Side-chain substitutions in a minibinder against a GyrI-like protein

The target was a GyrI-like domain-containing protein from Micropruina sp.

Target sequence: MEISEPLTEPTLVTREAHPAVIVRHLGVRADQLPSLFDAGFPALAASGVPINGPAFAAYHGDPSASFDLDIGFPVAETLGDPVQVGELTVRASELPGGELFGLTHVGPYDTLAQSWDRLATAATERGLQPSGFFEVYVTEPSPEVDPATLRTDLFLVV

Starting binder sequence: MKYLYYIIAAIITALVLYLANKKKDGREEASFYISDDDDIYIKIIKDKENGKSTYSVTIYEKQ

Computed backbone of the complex, before any changes:
Amino acid sequence: MEISEPLTEPTLVTREAHPAVIVRHLGVRADQLPSLFDAGFPALAASGVPINGPAFAAYHGDPSASFDLDIGFPVAETLGDPVQVGELTVRASELPGGELFGLTHVGPYDTLAQSWDRLATAATERGLQPSGFFEVYVTEPSPEVDPATLRTDLFLVV
Amino acid sequence: MKYLYYIIAAIITALVLYLANKKKDGREEASFYISDDDDIYIKIIKDKENGKSTYSVTIYEKQ
């Protein structure tokens, strides 16, 4: 999967959706996120479909105490039938495409909220009405990565 | 946690989205504690004044 140039300011872009594999969770609360990621990433890796880009998390529904969550990876070929890995179902989906309103966050995650706020404020000022949100972890985070260099691309689906 | 850094990013995003849904002026806060091997505490403060919101995030080990 090709990675675009960073979006240094809130920017409307149009791009094609990209094939992905996901695990989907409905009605998630934030306190469930540790277990969902710890189980989800190995399940996605075990699905047997070649991953060709960075992990992403997609958030659906009205922002509230609970939300619907897709955790996924882009893939080179569309997954056919769903794959059961333990209690998790790995299914075909897409990294969202179409009209997107994006901003690249470069830096540690403790400033991530400021980037989301900047993107959301710009969307409101332009009268955009997002139907979903996703983030792409372009830089795989690890203890060895300098936090100042972490790239996370943020998108509103508009 | 093998995927701790992804989890931190996702928690911050979820809390920001939750706080963004709070329309009241003034100060709102949300916090989350990851108690596994790392004992990580995440706190987000939203200050809304005259229709403008700002967010400050603190991430640190619990002591």

Nothing was tested at the bench, and all structures and changes in binding described here were computed.

Round 1 put leucine in place of Tyr6, in the binder's first helix, and the variant was predicted to bind more weakly. The tyrosine had rested against the target's Phe37, Phe41, Tyr137, Glu140 and Pro141. Leucine gave no reliable binding pose, but probably could not replace a broad ring in these largely aromatic surroundings. The starting design remained the current lead.

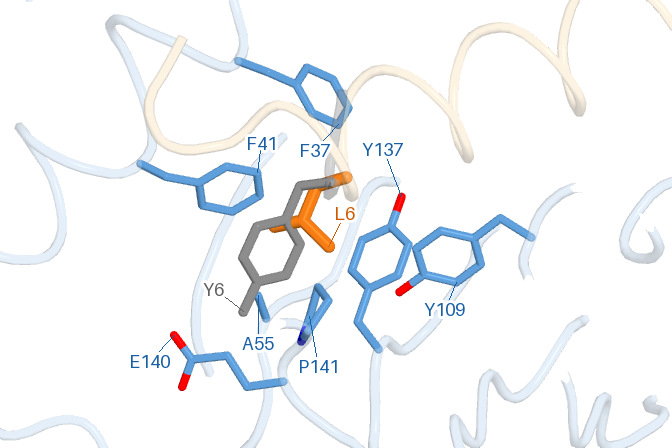
Leucine in place of Tyr6 near target Phe37, Phe41 and Tyr137, with the old side chain gray, the new one orange and target residues blue. The close-ups each come from a single predicted structure, whose polar contacts are dashed; the text goes by what most predictions agree on, which may be fewer bonds.

With methionine in place of Tyr3 in round 2, predicted affinity decreased sharply. From the binder's opening loop, the tyrosine had touched the target's Asp38, Phe41 and Pro42. The variant could not be placed with confidence, so it is only an inference that a flexible chain covered this surface less well than a flat ring. Tyr3 stayed.

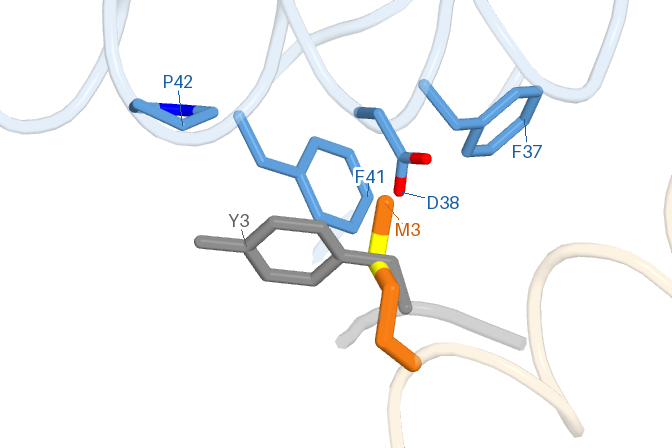
Methionine in place of Tyr3, overlaid on the earlier pose, near target Asp38, Phe41 and Pro42.

Round 3 combined valine in place of Ala10 with isoleucine in place of Leu17, and the pair was predicted to stabilize the complex. Both lay in the first helix. Alanine had reached only the target's Phe37, whereas valine also met Leu33 and Tyr59. Isoleucine kept leucine's contact with the target's Phe133 and added Pro63. Fuller hydrophobic packing was a plausible cause, although neither substitution could be credited alone. Both entered the current lead.

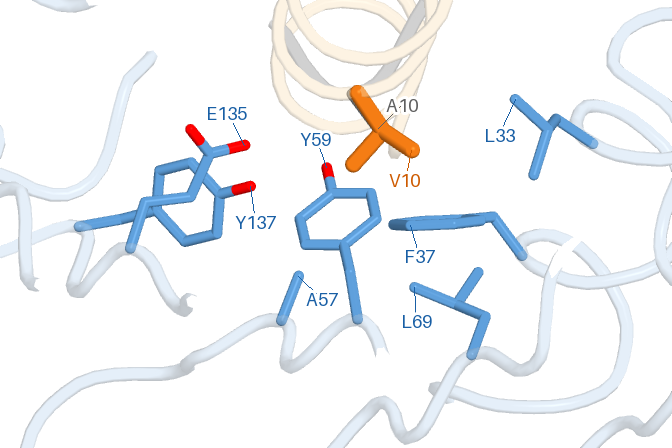
Valine in place of Ala10, near target Leu33, Phe37 and Tyr59.

In round 4, glutamine in place of Met1 increased predicted affinity. Like methionine, it lay against the target's Pro34, but its amide also formed a hydrogen bond to the target's Asp38. That bond may have helped, though contacts shifted elsewhere too, with the binder's Val10 reaching the target's Leu69, for example. Gln1 was carried forward.

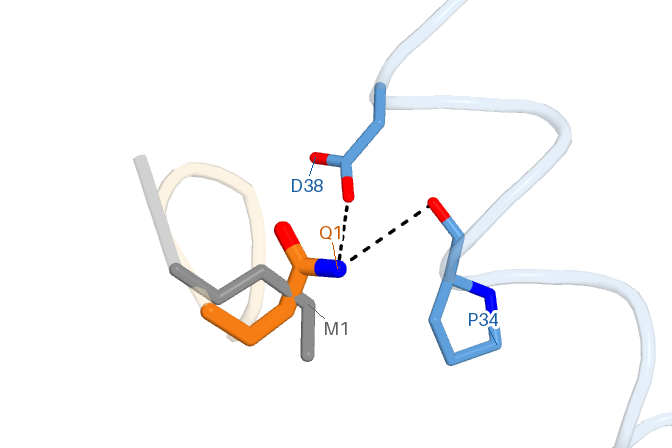
Glutamine in place of Met1, beside target Pro34 and Asp38.

Round 5 introduced isoleucine in place of Tyr6 and histidine in place of Ile59, giving a variant predicted to bind far more weakly. Ile6 kept most of the tyrosine's partners but lost the target's Glu140. His59, in the binder's third strand, preserved a contact with the target's Asp110 and added a hydrogen bond to it. Round 1 made the missing tyrosine the likelier cause, but the two effects were not separated. Neither substitution was kept.

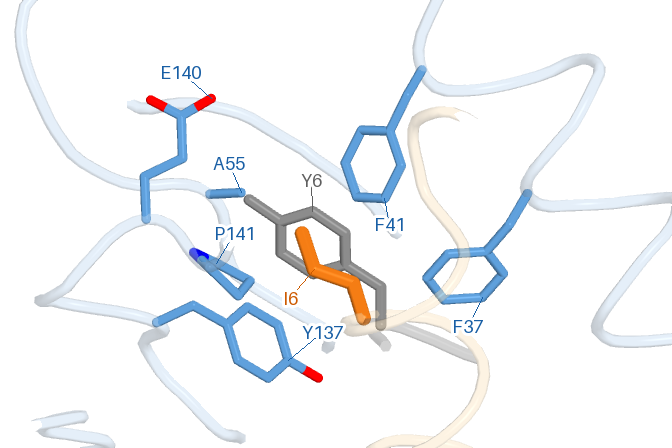
Isoleucine in place of Tyr6, near target Phe37, Phe41, Tyr137 and Glu140.

Glutamate in place of Tyr6 and arginine in place of Val57, made together in round 6, were predicted to destabilize the complex severely. No dependable pose emerged. Val57 had touched the target's Asp110, which arginine might in principle have paired with, while glutamate brought a charge to the tyrosine's mostly nonpolar site. Burying that charge could have been costly, but arginine may have contributed as well. Both were discarded.

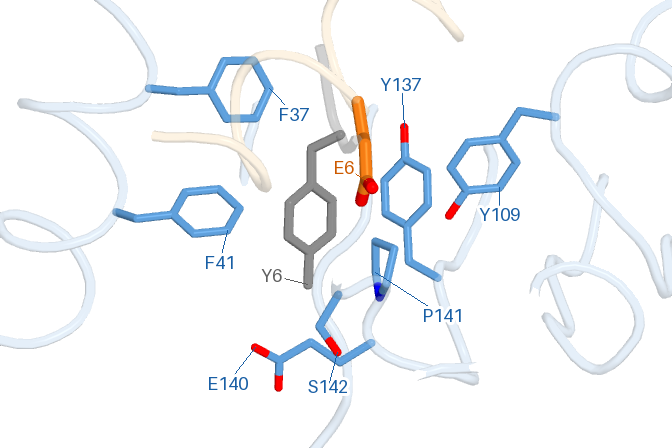
Glutamate in place of Tyr6, overlaid on the earlier pose, near target Phe37, Phe41, Tyr137 and Glu140.

Round 7 placed alanine in place of Val16 and left predicted affinity essentially unchanged. The smaller residue still touched the target's Ala113 and Trp116, suggesting that valine's extra methyl groups added little at this point on the helix. The current lead kept valine.

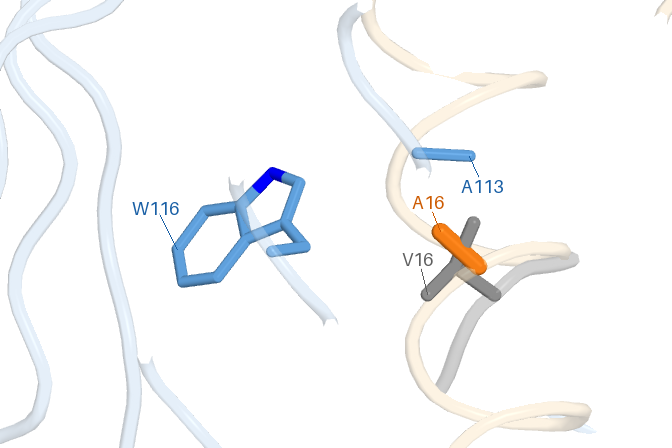
Alanine in place of Val16, beside target Ala113 and Trp116.

In round 8, arginine in place of Thr13 caused a large decrease in predicted affinity. Threonine, midway along the helix, had nestled against the target's Tyr59, Trp116 and Glu135, forming hydrogen bonds to the latter two. Arginine still touched Tyr59 and Trp116 and reached the target's Phe133, but lost the hydrogen bonds and made no salt bridge with Glu135. The site appeared to suit a short, well-placed hydroxyl better than a long charged chain, and Thr13 stayed.

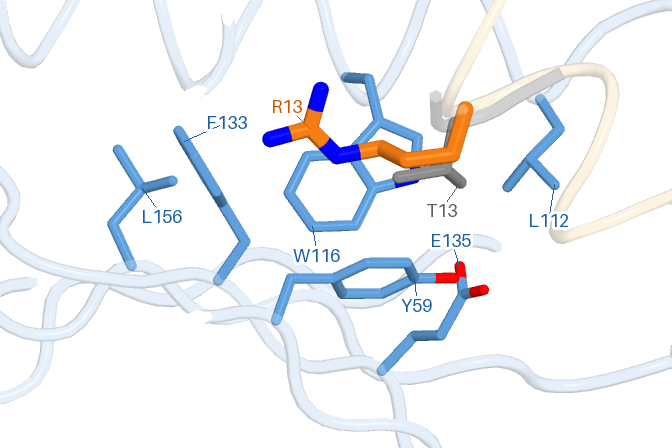
Arginine in place of Thr13, near target Tyr59, Trp116, Phe133 and Glu135.

With leucine in place of Ala20 in round 9, the binder was predicted to bind more tightly. Alanine, toward the end of the first helix, had made no consistent contact with the target. Leucine reached Asp117 and Ala120 on a target helix, probably extending the buried surface where there was room to spare. This variant became the current lead.

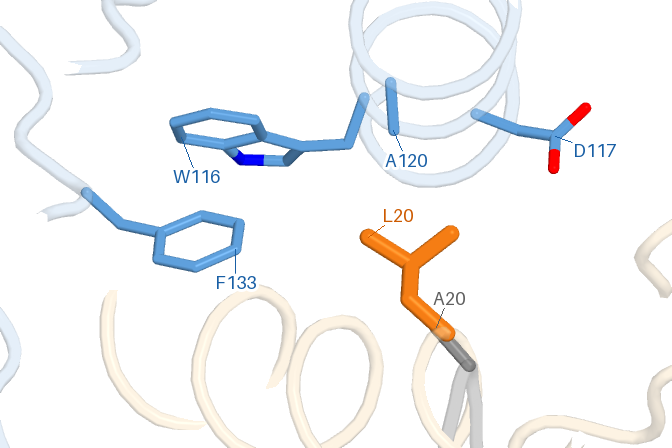
Leucine in place of Ala20, near target Trp116, Asp117 and Ala120.

Round 10 restored methionine in place of Gln1, with no appreciable change in predicted affinity. In the current lead, glutamine's hydrogen bond went to the backbone of the target's Pro34 rather than to Asp38, and methionine simply rested against that proline. The gain in round 4 therefore seemed to depend on context, and could not be firmly assigned to a hydrogen bond. Gln1 was retained.

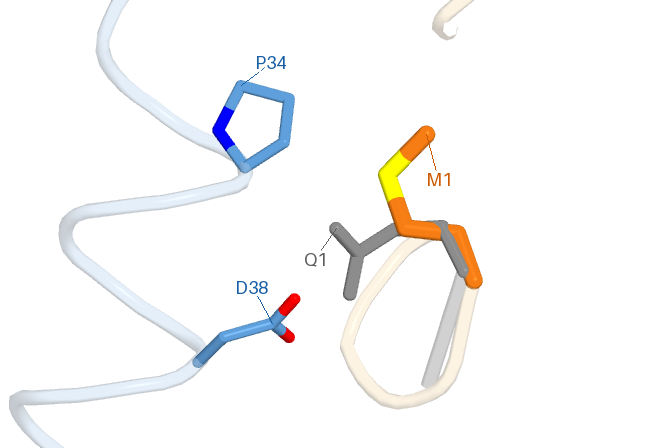
Methionine in place of Gln1, beside target Pro34 and Asp38.

Isoleucine in place of Ala14, in round 11, was predicted to bind about as tightly as the current lead. Both side chains touched only the target's Phe67. The added bulk was accommodated but found no new partner, which may explain why it brought no benefit. Ala14 stayed.

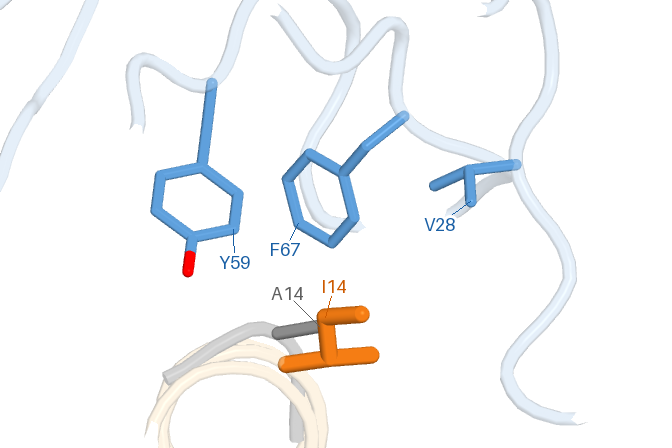
Isoleucine in place of Ala14, near target Val28, Tyr59 and Phe67.

Round 12 put isoleucine in place of Val57, and predicted affinity decreased steeply. Isoleucine kept valine's contact with the target's Asp110 and added Ala113. Elsewhere, the binder's Val16 lost the target's Trp116, and its Ile34 lost the target's Ala30 and Asp31. A bulkier strand residue may have shifted the binder's seating, but the contacts did not readily explain so large an effect. Valine was kept.

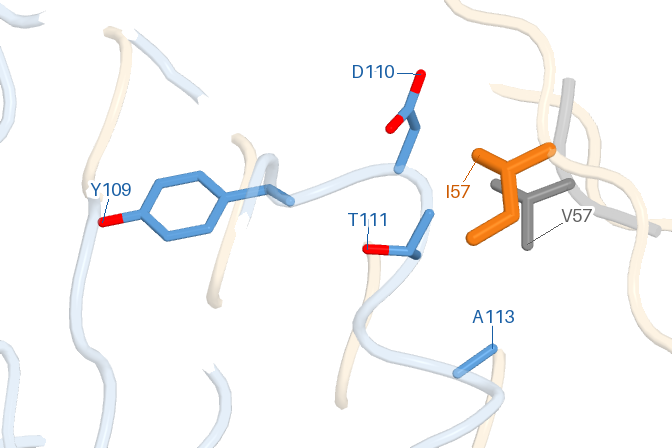
Isoleucine in place of Val57, near target Asp110 and Ala113.

In round 13, isoleucine in place of Gln1 and lysine in place of Tyr18 were together predicted to destabilize the complex. Ile1 lost glutamine's hydrogen bond and found no lasting contact of its own. Tyr18 had lain against Pro63 and Ser64 in a target loop, whereas lysine touched only Ser64. Either loss could have mattered, and neither substitution was adopted.

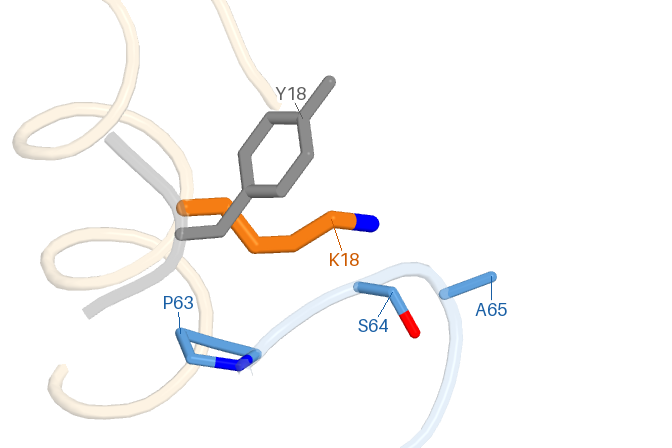
Lysine in place of Tyr18, beside target Pro63, Ser64 and Ala65.

Round 14 tried histidine in place of Tyr6, and the variant was predicted to bind much more weakly. Histidine held on to the target's Phe41, Tyr137 and Pro141 but no longer reached Phe37 or Ala55. Aromatic character alone was apparently insufficient, since this smaller, more polar ring spanned less of the site. Tyr6 again remained.

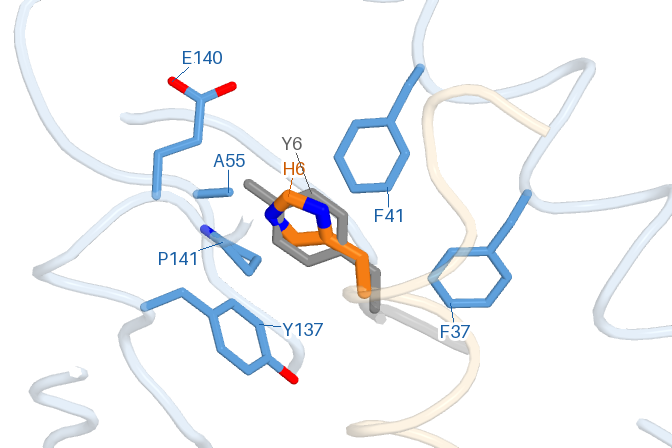
Histidine in place of Tyr6, near target Phe37, Phe41, Ala55 and Tyr137.

Asparagine in place of Tyr5, in round 15, was predicted to destabilize the complex greatly. The tyrosine had lain along the target's Pro141, Ser142 and Pro143, and the variant had no trustworthy pose. Aromatic rings often stack well on proline, and a short amide presumably could not offer the same surface. The current lead was unchanged.

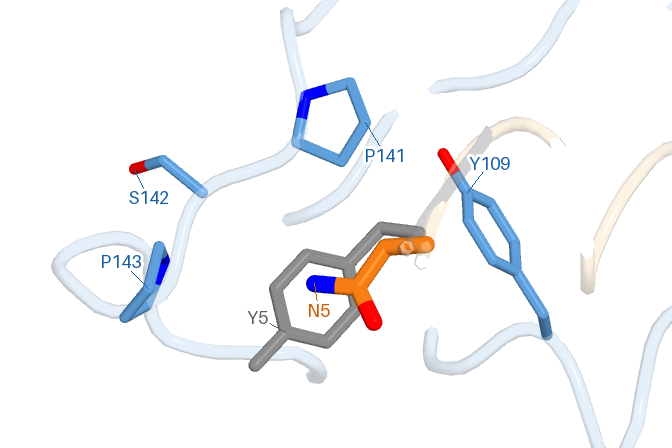
Asparagine in place of Tyr5, overlaid on the earlier pose, near target Pro141, Ser142 and Pro143.

In round 16, tyrosine in place of Ile12 brought a large decrease in predicted affinity. Isoleucine had fitted against the target's Tyr109 and Leu112. The new ring kept Tyr109 but exchanged Leu112 for Asp110, suggesting that it was too bulky for the hydrophobic niche and had turned toward more polar surface. Ile12 was retained.

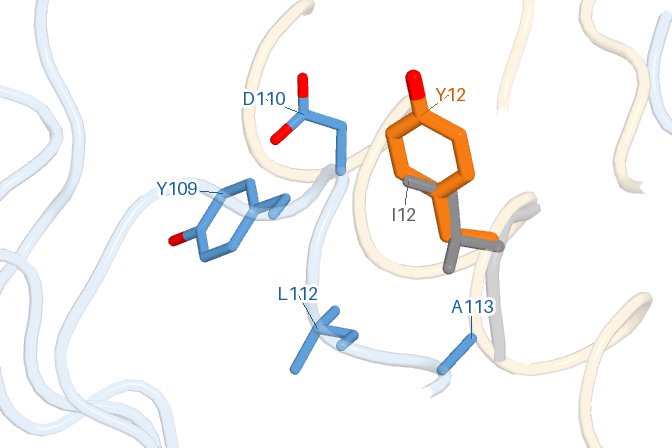
Tyrosine in place of Ile12, near target Tyr109, Asp110 and Leu112.

With tryptophan in place of Thr13 in round 17, the binder was predicted to bind far more weakly. Its position on the target became uncertain. As with arginine, a much larger residue had replaced the hydroxyl that bonded to the target's Trp116 and Glu135, so crowding and lost hydrogen bonds were both plausible causes. Threonine stayed.

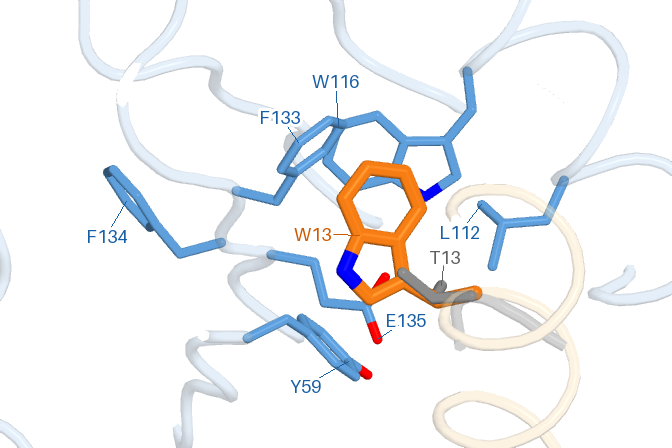
Tryptophan in place of Thr13, overlaid on the earlier pose, near target Tyr59, Trp116 and Glu135.

The best design overall came from round 9 and carried Gln1, Val10, Ile17 and Leu20. It had a confidently modelled interface and was predicted to bind far more tightly than the starting design.

Final binder sequence: QKYLYYIIAVIITALVIYLLNKKKDGREEASFYISDDDDIYIKIIKDKENGKSTYSVTIYEKQ

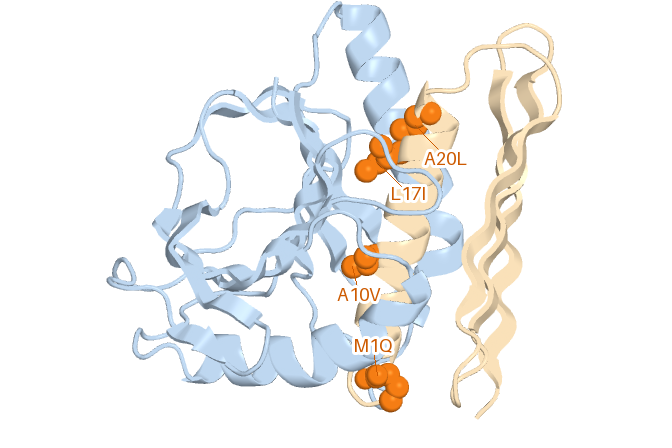
The whole final complex, with the target pale blue, the binder pale orange and the side chains that differ from the start as orange spheres.

The predictions favored a binder whose first helix laid a mostly hydrophobic face along the target, with large aromatic residues at its start. Tyrosine was preferred at binder position 3, against the target's Phe37 and Phe41, at position 5, along the target's Pro141 to Pro143, and at position 6, among the target's Phe37, Phe41 and Tyr137. Further along, the target favored compact side chains: isoleucine at binder position 12 against its Tyr109 and Leu112, and threonine at position 13, hydrogen bonded to its Trp116 and Glu135.

Predicted gains came from valine at binder position 10 and isoleucine at 17, tested only as a pair, and from leucine at 20, which reached the target's Asp117 and Ala120. Glutamine at position 1 was a less certain advantage, and positions 14 and 16 tolerated the size changes tried. The predictions argued against replacing the tyrosines at 3, 5 and 6 with smaller or nonaromatic residues, and against enlarging the side chains at 12, 13 or 57, where even one extra carbon on Val57 was strongly disfavored.